Designing a minibinder against a bacterial DUF4258 domain-containing protein

This site on a bacterial DUF4258 domain-containing protein posed a mixed chemical problem: its strands offered nonpolar side chains and exposed backbone, with acidic and basic residues close by. A binder had to cover the greasy parts without stranding charges or hydrogen-bonding groups away from water.

Target sequence: MRVLSDHQNRAIRLTDERLAHILDHSEMDGLEPQIEIVLQQPETVCQSNTDLQVQLYYRYYEQTAVGAKWLCVVVKHLADDAFIITAYLTDRIKQGVVLWPNP

Starting 91-residue helical minibinder: MPLTPEEQEELRDIVEILWDVLSDEIYEKARRRPNPRLQRIKRRVQRVVREALEAIRNNESVETVEAYIDALYSLKMEVMKIDDDLDDDDQ

Predicted structure:
Amino acid sequence: MRVLSDHQNRAIRLTDERLAHILDHSEMDGLEPQIEIVLQQPETVCQSNTDLQVQLYYRYYEQTAVGAKWLCVVVKHLADDAFIITAYLTDRIKQGVVLWPNP
Amino acid sequence: MPLTPEEQEELRDIVEILWDVLSDEIYEKARRRPNPRLQRIKRRVQRVVREALEAIRNNESVETVEAYIDALYSLKMEVMKIDDDLDDDDQ
Repeated sequence: MRVLSDHQNRAIRLTDERLAHILDHSEMDGLEPQIEIVLQQPETVCQSNTDLQVQLYYRYYEQTAVGAKWLCVVVKHLADDAFIITAYLTDRIKQGVVLWPNP
Repeated sequence: MPLTPEEQEELRDIVEILWDVLSDEIYEKARRRPNPRLQRIKRRVQRVVREALEAIRNNESVETVEAYIDALYSLKMEVMKIDDDLDDDDQ
């Protein structure tokens, strides 16, 4: 297990098991170092519309295995814990409440 | 081995997030340019989500649920590869 930090210096856990599942998807090959970079330097962080404890961290990458895409890292924030649920490439930032940058 | 309550919650969270992002991506692409392939993918997503959630409720193995999650990732890749301007497939 590793403990990462986000742009607000919150501790975010990532288990080896979760990381292995994320990287088992071939389009995610070579993106392991980018997971922490997305947390530390997101272009946008949004609150999930379906789970208020879930925040979506986004950073844009011009060159992935599937072209230019957003990398989304999905984090669940509880009162005394935060951890990565999953990560995936996506065409767009999902509409919702923007948490970062603060307006 | 049966799922613990913590494993059930974690796996359900993953399935629900993938379902939400897939639904959003399919809706947005279909709204801009209707595509029968997107409708077929949508039905496959709904089936896989239903089966994944049932597997979690029935305490099936982590491996079984992760296989459904992998199928959702594959469907997400199919959606991302549909080019609105170049995809002329209908059925």

All structures and binding effects here were computed by a predictive model, and none was measured. Each mutant was made from the running best, initially the starting design, and compared with it. Every swap was in the binder.

1. The first mutant changed aspartate 13 to alanine and methionine 77 to arginine. Asp13, in helix 1, had formed a salt bridge with target Lys76 near target Asp51, while Met77, in helix 3, had rested against target Glu27 and Val66. Through these swaps, predicted affinity fell sharply. Arg77 paired with target Glu27, but Ala13 only grazed target Ile85. The new ion pair probably could not repay the lost bridge and nonpolar contact.

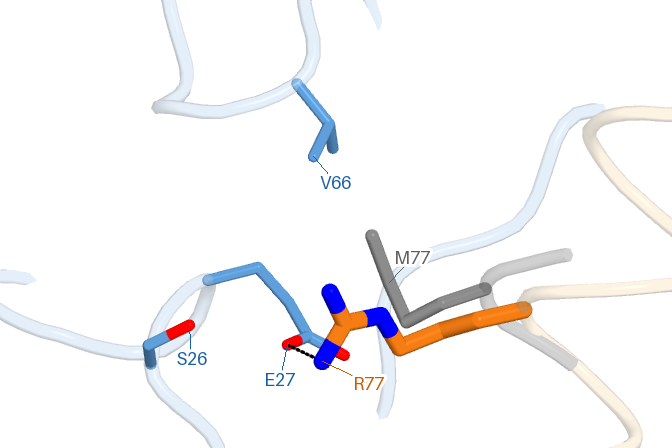
Methionine 77 to arginine beside target Ser26, Glu27 and Val66, with the old side chain gray, the new one orange and target residues blue. Dashes in these pictures mark polar contacts in a single prediction; the text counts only contacts that most of the models share.

2. Tryptophan 19 to arginine altered a helix 1 residue with no consistent target contact. Predicted binding after this swap deteriorated. Arg19 found no lasting partner either, but binder Asp20 and Asp24 lost contacts with target Lys94. The effect was presumably indirect, perhaps from placing a positive charge beside those acids.

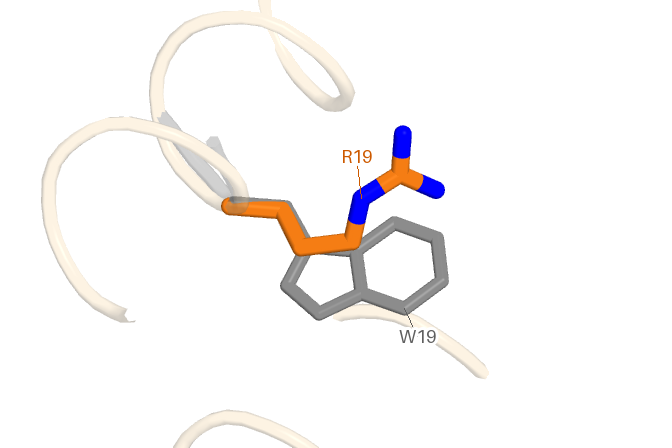
Tryptophan 19 to arginine, with no target residue near enough to draw.

3. Valine 21 to lysine replaced a helix 1 side chain that had leaned on target Tyr88. With lysine introduced, computed affinity fell. Lys21 kept that contact and added hydrogen bonds to target Thr90 and the backbone of target Arg92. Partly burying a charge may have cost more than those bonds returned.

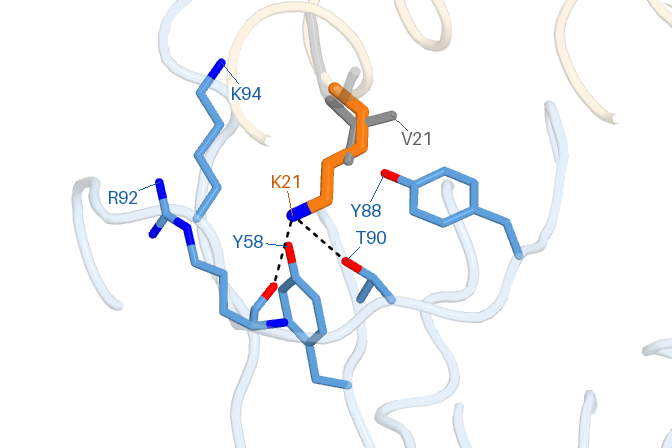
Valine 21 to lysine, with target Tyr88, Thr90 and Arg92.

4. This mutant combined aspartate 13 to glutamate with aspartate 20 to glycine. The two helix 1 aspartates had paired with target Lys76 and Lys94, respectively. Next to the running best, it was predicted to bind far worse. Glu13 kept its bridge, but Gly20 hardly reached target Lys94, and binder Asp24 lost target Arg92 and Lys94. Glycine plausibly both removed a useful charge and loosened the helix.

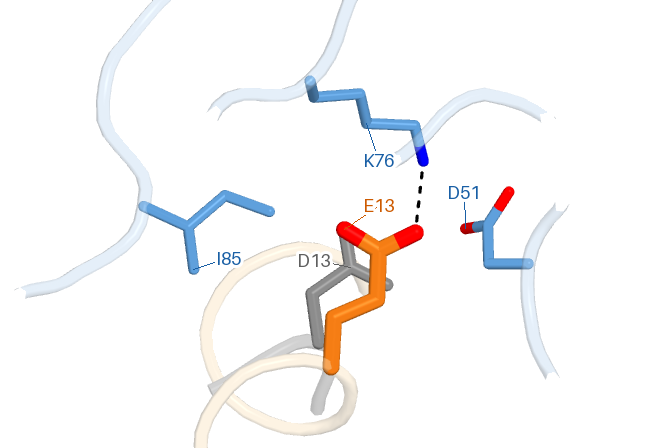
Aspartate 13 to glutamate, with target Asp51, Lys76 and Ile85.

5. Aspartate 13 to tryptophan and aspartate 20 to arginine replaced the same partners of target Lys76 and Lys94. Modelled binding went down steeply. The binder could not be placed reliably, so its new contacts were unknown. Removing both acids and bringing a positive charge toward a lysine was a likely cause.

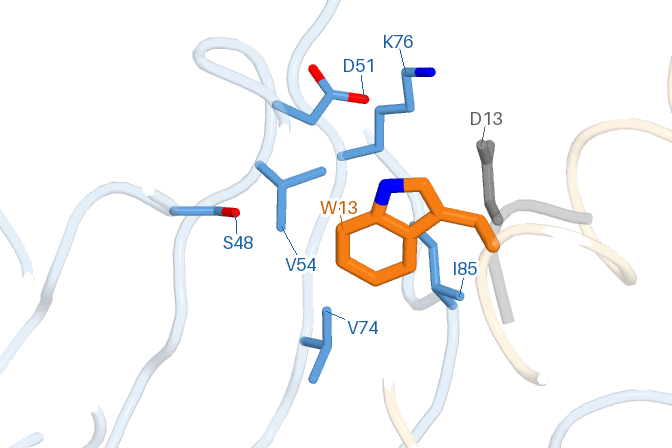
Aspartate 13 to tryptophan, with target Asp51, Val54, Lys76 and Ile85.

6. In helix 3, lysine 76 went to histidine and methionine 80 to lysine. Binder Lys76 had touched target Tyr88 and hydrogen-bonded to the backbone of target Leu89, while Met80 had lain against target Lys69, Leu89 and Thr90. With the binder so modified, predicted affinity rose, making this the running best. In a shifted pose, His76 contacted target His25 and Tyr88, while Lys80 took over the backbone bond and paired with target Glu27. Moving the charge along the helix may have given it better partners.

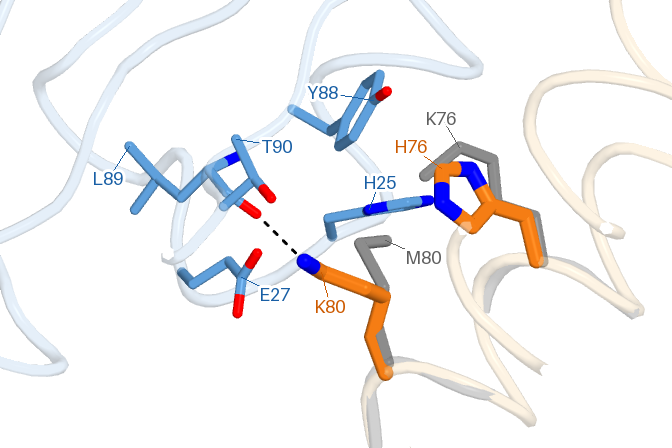
Methionine 80 to lysine and lysine 76 to histidine near target His25, Glu27, Tyr88 and Leu89, with the old binder overlaid on the new pose.

7. Glutamine 46 to glutamate came with tyrosine 73 to arginine. Gln46, in helix 2, had no regular target partner; Tyr73, in helix 3, had met target Arg18 and His21 and hydrogen-bonded to the backbone of target Ile85. Computed binding deteriorated. Glu46 stayed unengaged, and the binder moved, with Arg73 hydrogen-bonding to target His25 and the backbone of target His21 and Ile22. These bonds perhaps substituted poorly for an aromatic ring.

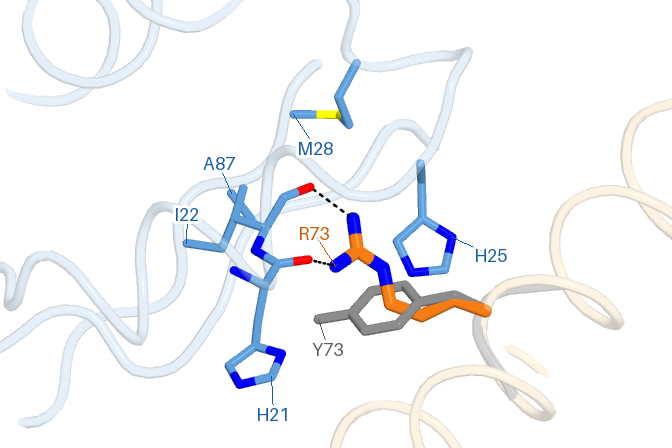
Tyrosine 73 to arginine near target His21, Ile22 and His25, with the old binder overlaid on the new pose.

8. Leucine 18 went to lysine and glutamate 66 to arginine. Leu18, in helix 1, had covered target Ile85 and Thr86; Glu66, in helix 3, had bridged to target Arg18 near target Glu17. With both introduced, predicted affinity fell heavily. No trustworthy arrangement emerged, though charging a nonpolar contact and reversing a salt bridge could each have hurt.

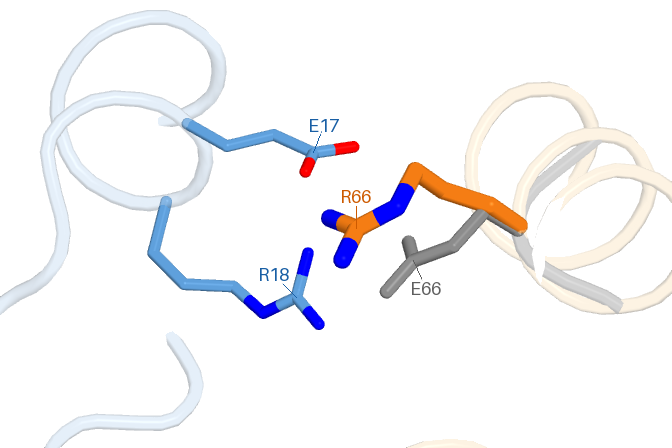
Glutamate 66 to arginine near target Glu17 and Arg18, with the mutant overlaid on the earlier pose.

9. Aspartate 24 to serine accompanied aspartate 70 to isoleucine. Binder Asp24, in helix 1, had paired with target Arg92 and touched target Lys94; Asp70, in helix 3, had hydrogen-bonded to target His21. Against the running best, this mutant was expected to bind far worse. Its position was uncertain, possibly because both helices had lost a polar anchor.

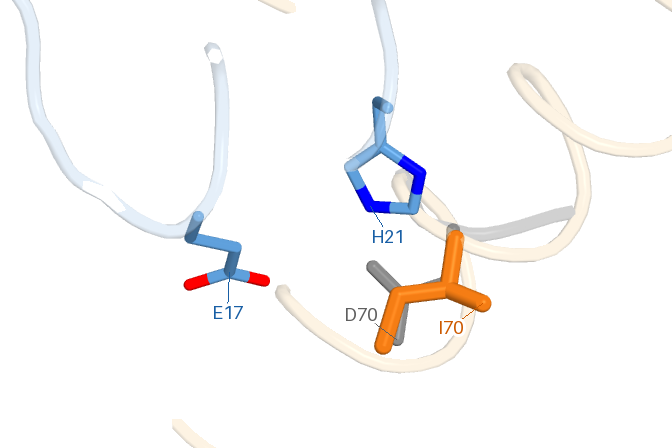
Aspartate 70 to isoleucine near target Glu17 and His21, with the mutant overlaid on the earlier pose.

10. Aspartate 13 to asparagine and aspartate 24 to threonine changed the salt-bridge partners of target Lys76 and Arg92. Predicted binding went far down, and the complex could not be modelled with confidence. Both replacements were polar and roughly aspartate-sized, suggesting that charge mattered at one or both positions.

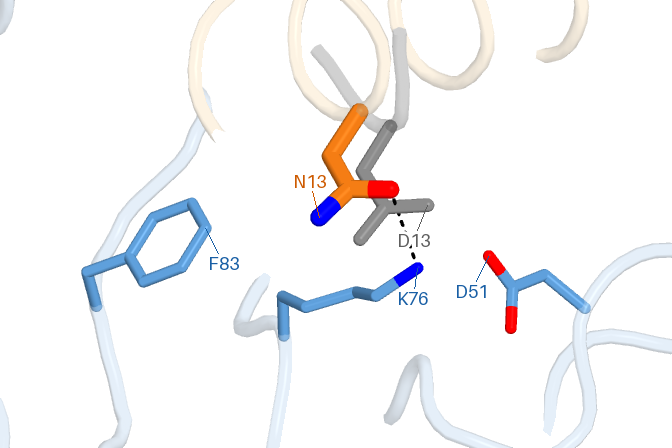
Aspartate 13 to asparagine, with target Asp51, Lys76 and Phe83.

11. Aspartate 13 went to lysine and isoleucine 17 to leucine. Asp13 had bridged to target Lys76, and Ile17, a turn along helix 1, had nestled against target Val54, Lys76 and Ile85. Through these swaps, computed affinity dropped greatly. No dependable pose resulted. Repulsion from target Lys76 seemed plausible, although leucine's different shape could have contributed.

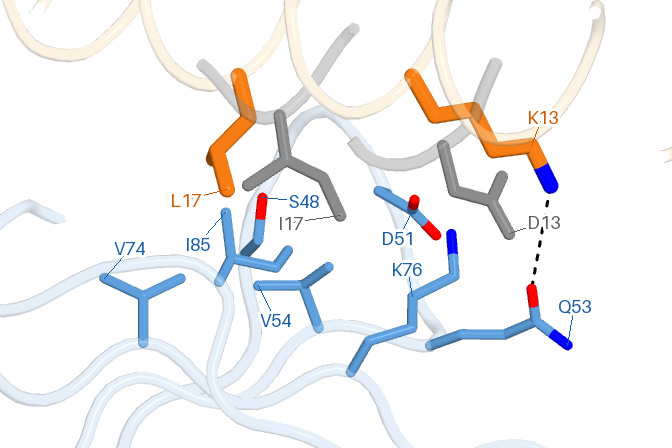
Isoleucine 17 to leucine and aspartate 13 to lysine, with target Asp51, Val54, Lys76 and Ile85.

12. Isoleucine 17 to valine was paired with histidine 76 to lysine. Ile17 had contacted target Val54, Lys76 and Ile85, and His76 had contacted target His25 and Tyr88. Modelled binding deteriorated severely, leaving the binder's placement unresolved. Valine may have underfilled its patch, or the restored lysine may have repelled binder Lys80.

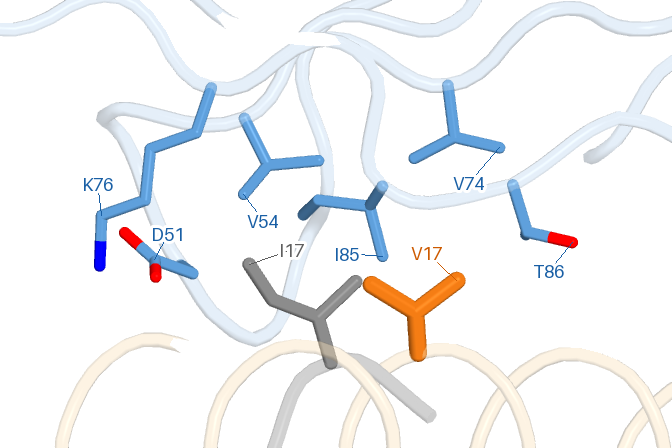
Isoleucine 17 to valine, with target Val54, Val74, Lys76 and Ile85.

13. Glutamate 28 went to glutamine and tyrosine 73 to serine. Glu28, in helix 1, had paired with target Arg92, while Tyr73 had engaged target Arg18, His21 and Ile85. With these introduced, predicted affinity fell sharply. Gln28 held target Arg92 by a hydrogen bond instead of a salt bridge, and Ser73 made only a backbone hydrogen bond with target His25. Losing the ring's broad surface probably hurt, as may the lost charge.

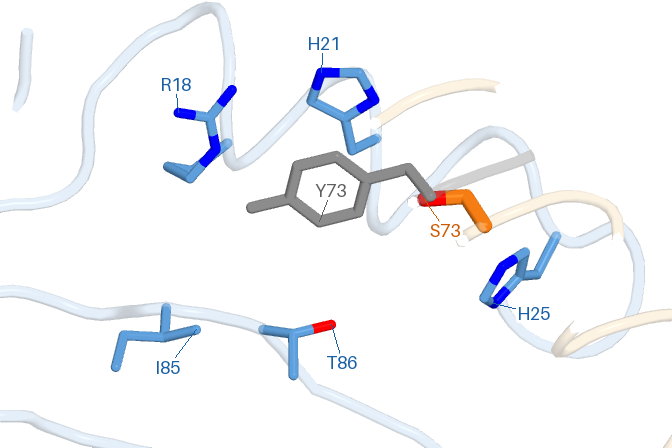
Tyrosine 73 to serine, with target Arg18, His21, His25 and Ile85.

14. Glutamate 66 to tyrosine and lysine 80 to arginine replaced the salt-bridge partners of target Arg18 and Glu27. Beside the running best, this mutant was predicted to bind much worse. Tyr66 rested on target His21 without the bridge. Arg80 kept lysine's interactions but approached target Lys69, so lost attraction and added repulsion may have combined.

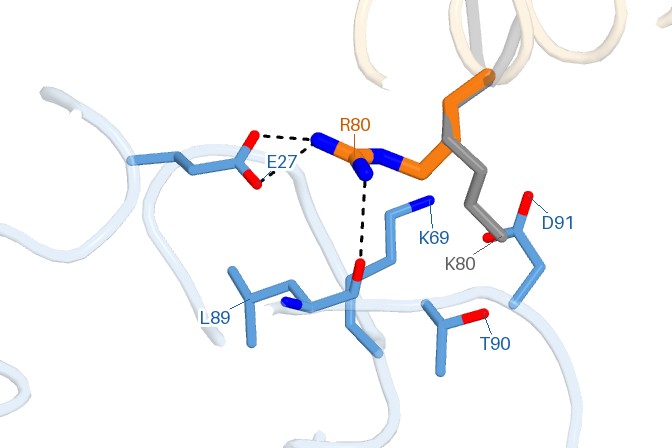
Lysine 80 to arginine near target Glu27, Lys69 and Leu89, with the old binder overlaid on the new pose.

15. Glutamate 28 went to aspartate and lysine 80 to phenylalanine. Glu28 had bridged to target Arg92, and Lys80 had engaged target Glu27 and the backbone of target Leu89. Computed binding went up, and this mutant became the running best. The binder repositioned, Asp28 kept the bridge, and Phe80 spread across target Val66, Lys69, Leu89, Thr90 and Asp91. The ring likely suited this partly nonpolar patch, though neither swap was tested alone.

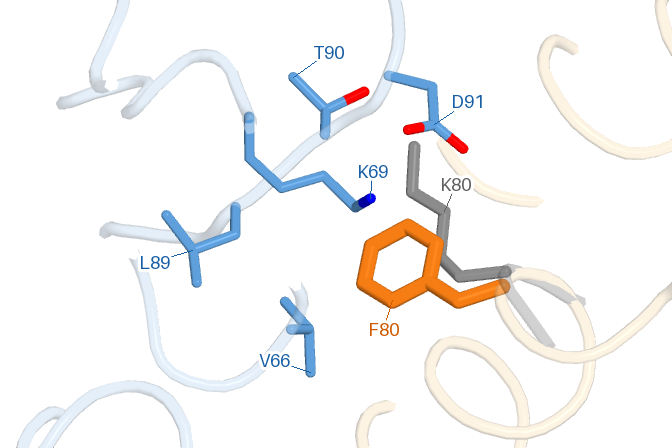
Lysine 80 to phenylalanine near target Val66, Lys69 and Leu89, with the old binder overlaid on the new pose.

16. Leucine 18 to histidine changed a residue that, in the current pose, had only brushed target Tyr88. Predicted binding improved, and the swap was carried forward. His18 lay against target Thr86 and Tyr88 and hydrogen-bonded to that threonine, which binder Ile17 now also touched. A flat, polar ring apparently suited a spot offering both a hydroxyl and an aromatic neighbour.

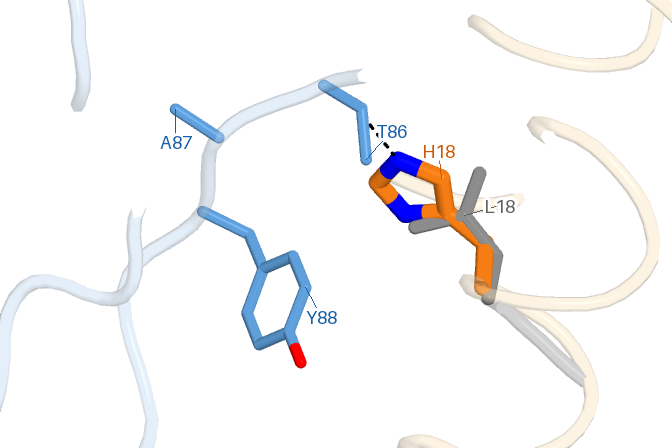
Leucine 18 to histidine, with target Thr86, Ala87 and Tyr88.

17. In helix 1, isoleucine 14 went to valine and aspartate 20 to valine. Ile14 had pressed against target Arg18 and Ile85, and Asp20 had paired with target Lys94. With both valines introduced, expected affinity fell steeply. Val14 reached only target Ile85, Val20 touched target Lys94 without a bridge, and binder Ile17 lost target Ile85 and Thr86. Thinner packing and the missing charge were both plausible causes.

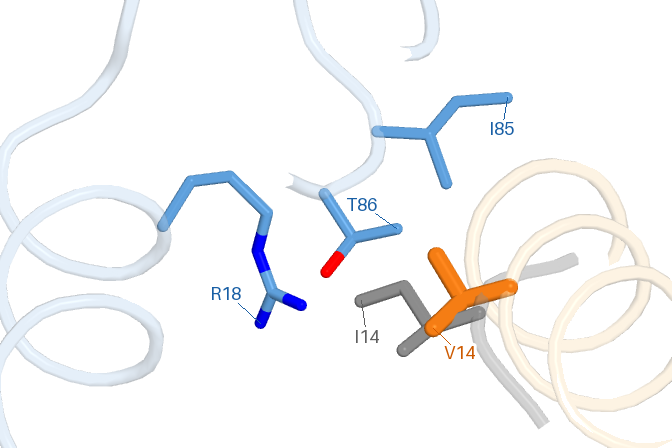
Isoleucine 14 to valine, with target Arg18, Ile85 and Thr86.

The best design overall was mutant 16, predicted to bind far better than the start. It carried leucine 18 to histidine, glutamate 28 to aspartate, lysine 76 to histidine and methionine 80 to phenylalanine.

Final sequence: MPLTPEEQEELRDIVEIHWDVLSDEIYDKARRRPNPRLQRIKRRVQRVVREALEAIRNNESVETVEAYIDALYSLHMEVFKIDDDLDDDDQ

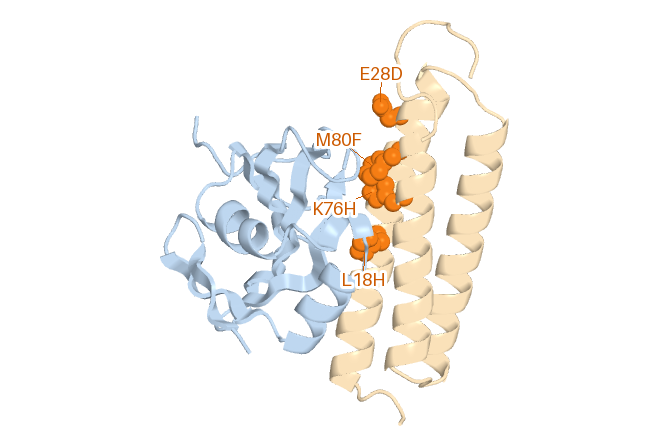
The final complex, with the target pale blue, the binder pale orange and side chains that differ from the start as orange spheres.

The predictions favored a binder whose helix 1 offered acids to the target's basic residues: Glu9 and Asp13 to target Lys76, and Asp20, Asp24 and Asp28 to the target loop holding Arg92 and Lys94. Alongside these, they favored branched nonpolar side chains at binder positions 14, 17 and 21, covering target Val74, Ile85 and Tyr88. Histidine at binder position 18, bonded to target Thr86, was the only gain traced to a single swap.

On helix 3, the favored set was Glu66 facing target Arg18, Asp70 and aromatic Tyr73 by target His25, and Phe80 on the patch around target Leu89. Binder His76 was retained but had no steady contact in the final complex. The predictions argued against removing or reversing the interface acids, shrinking the packing residues, or adding positive charge at binder positions 18 to 21. Most of those warnings came from paired swaps, so they applied more firmly to the pattern than to any one position.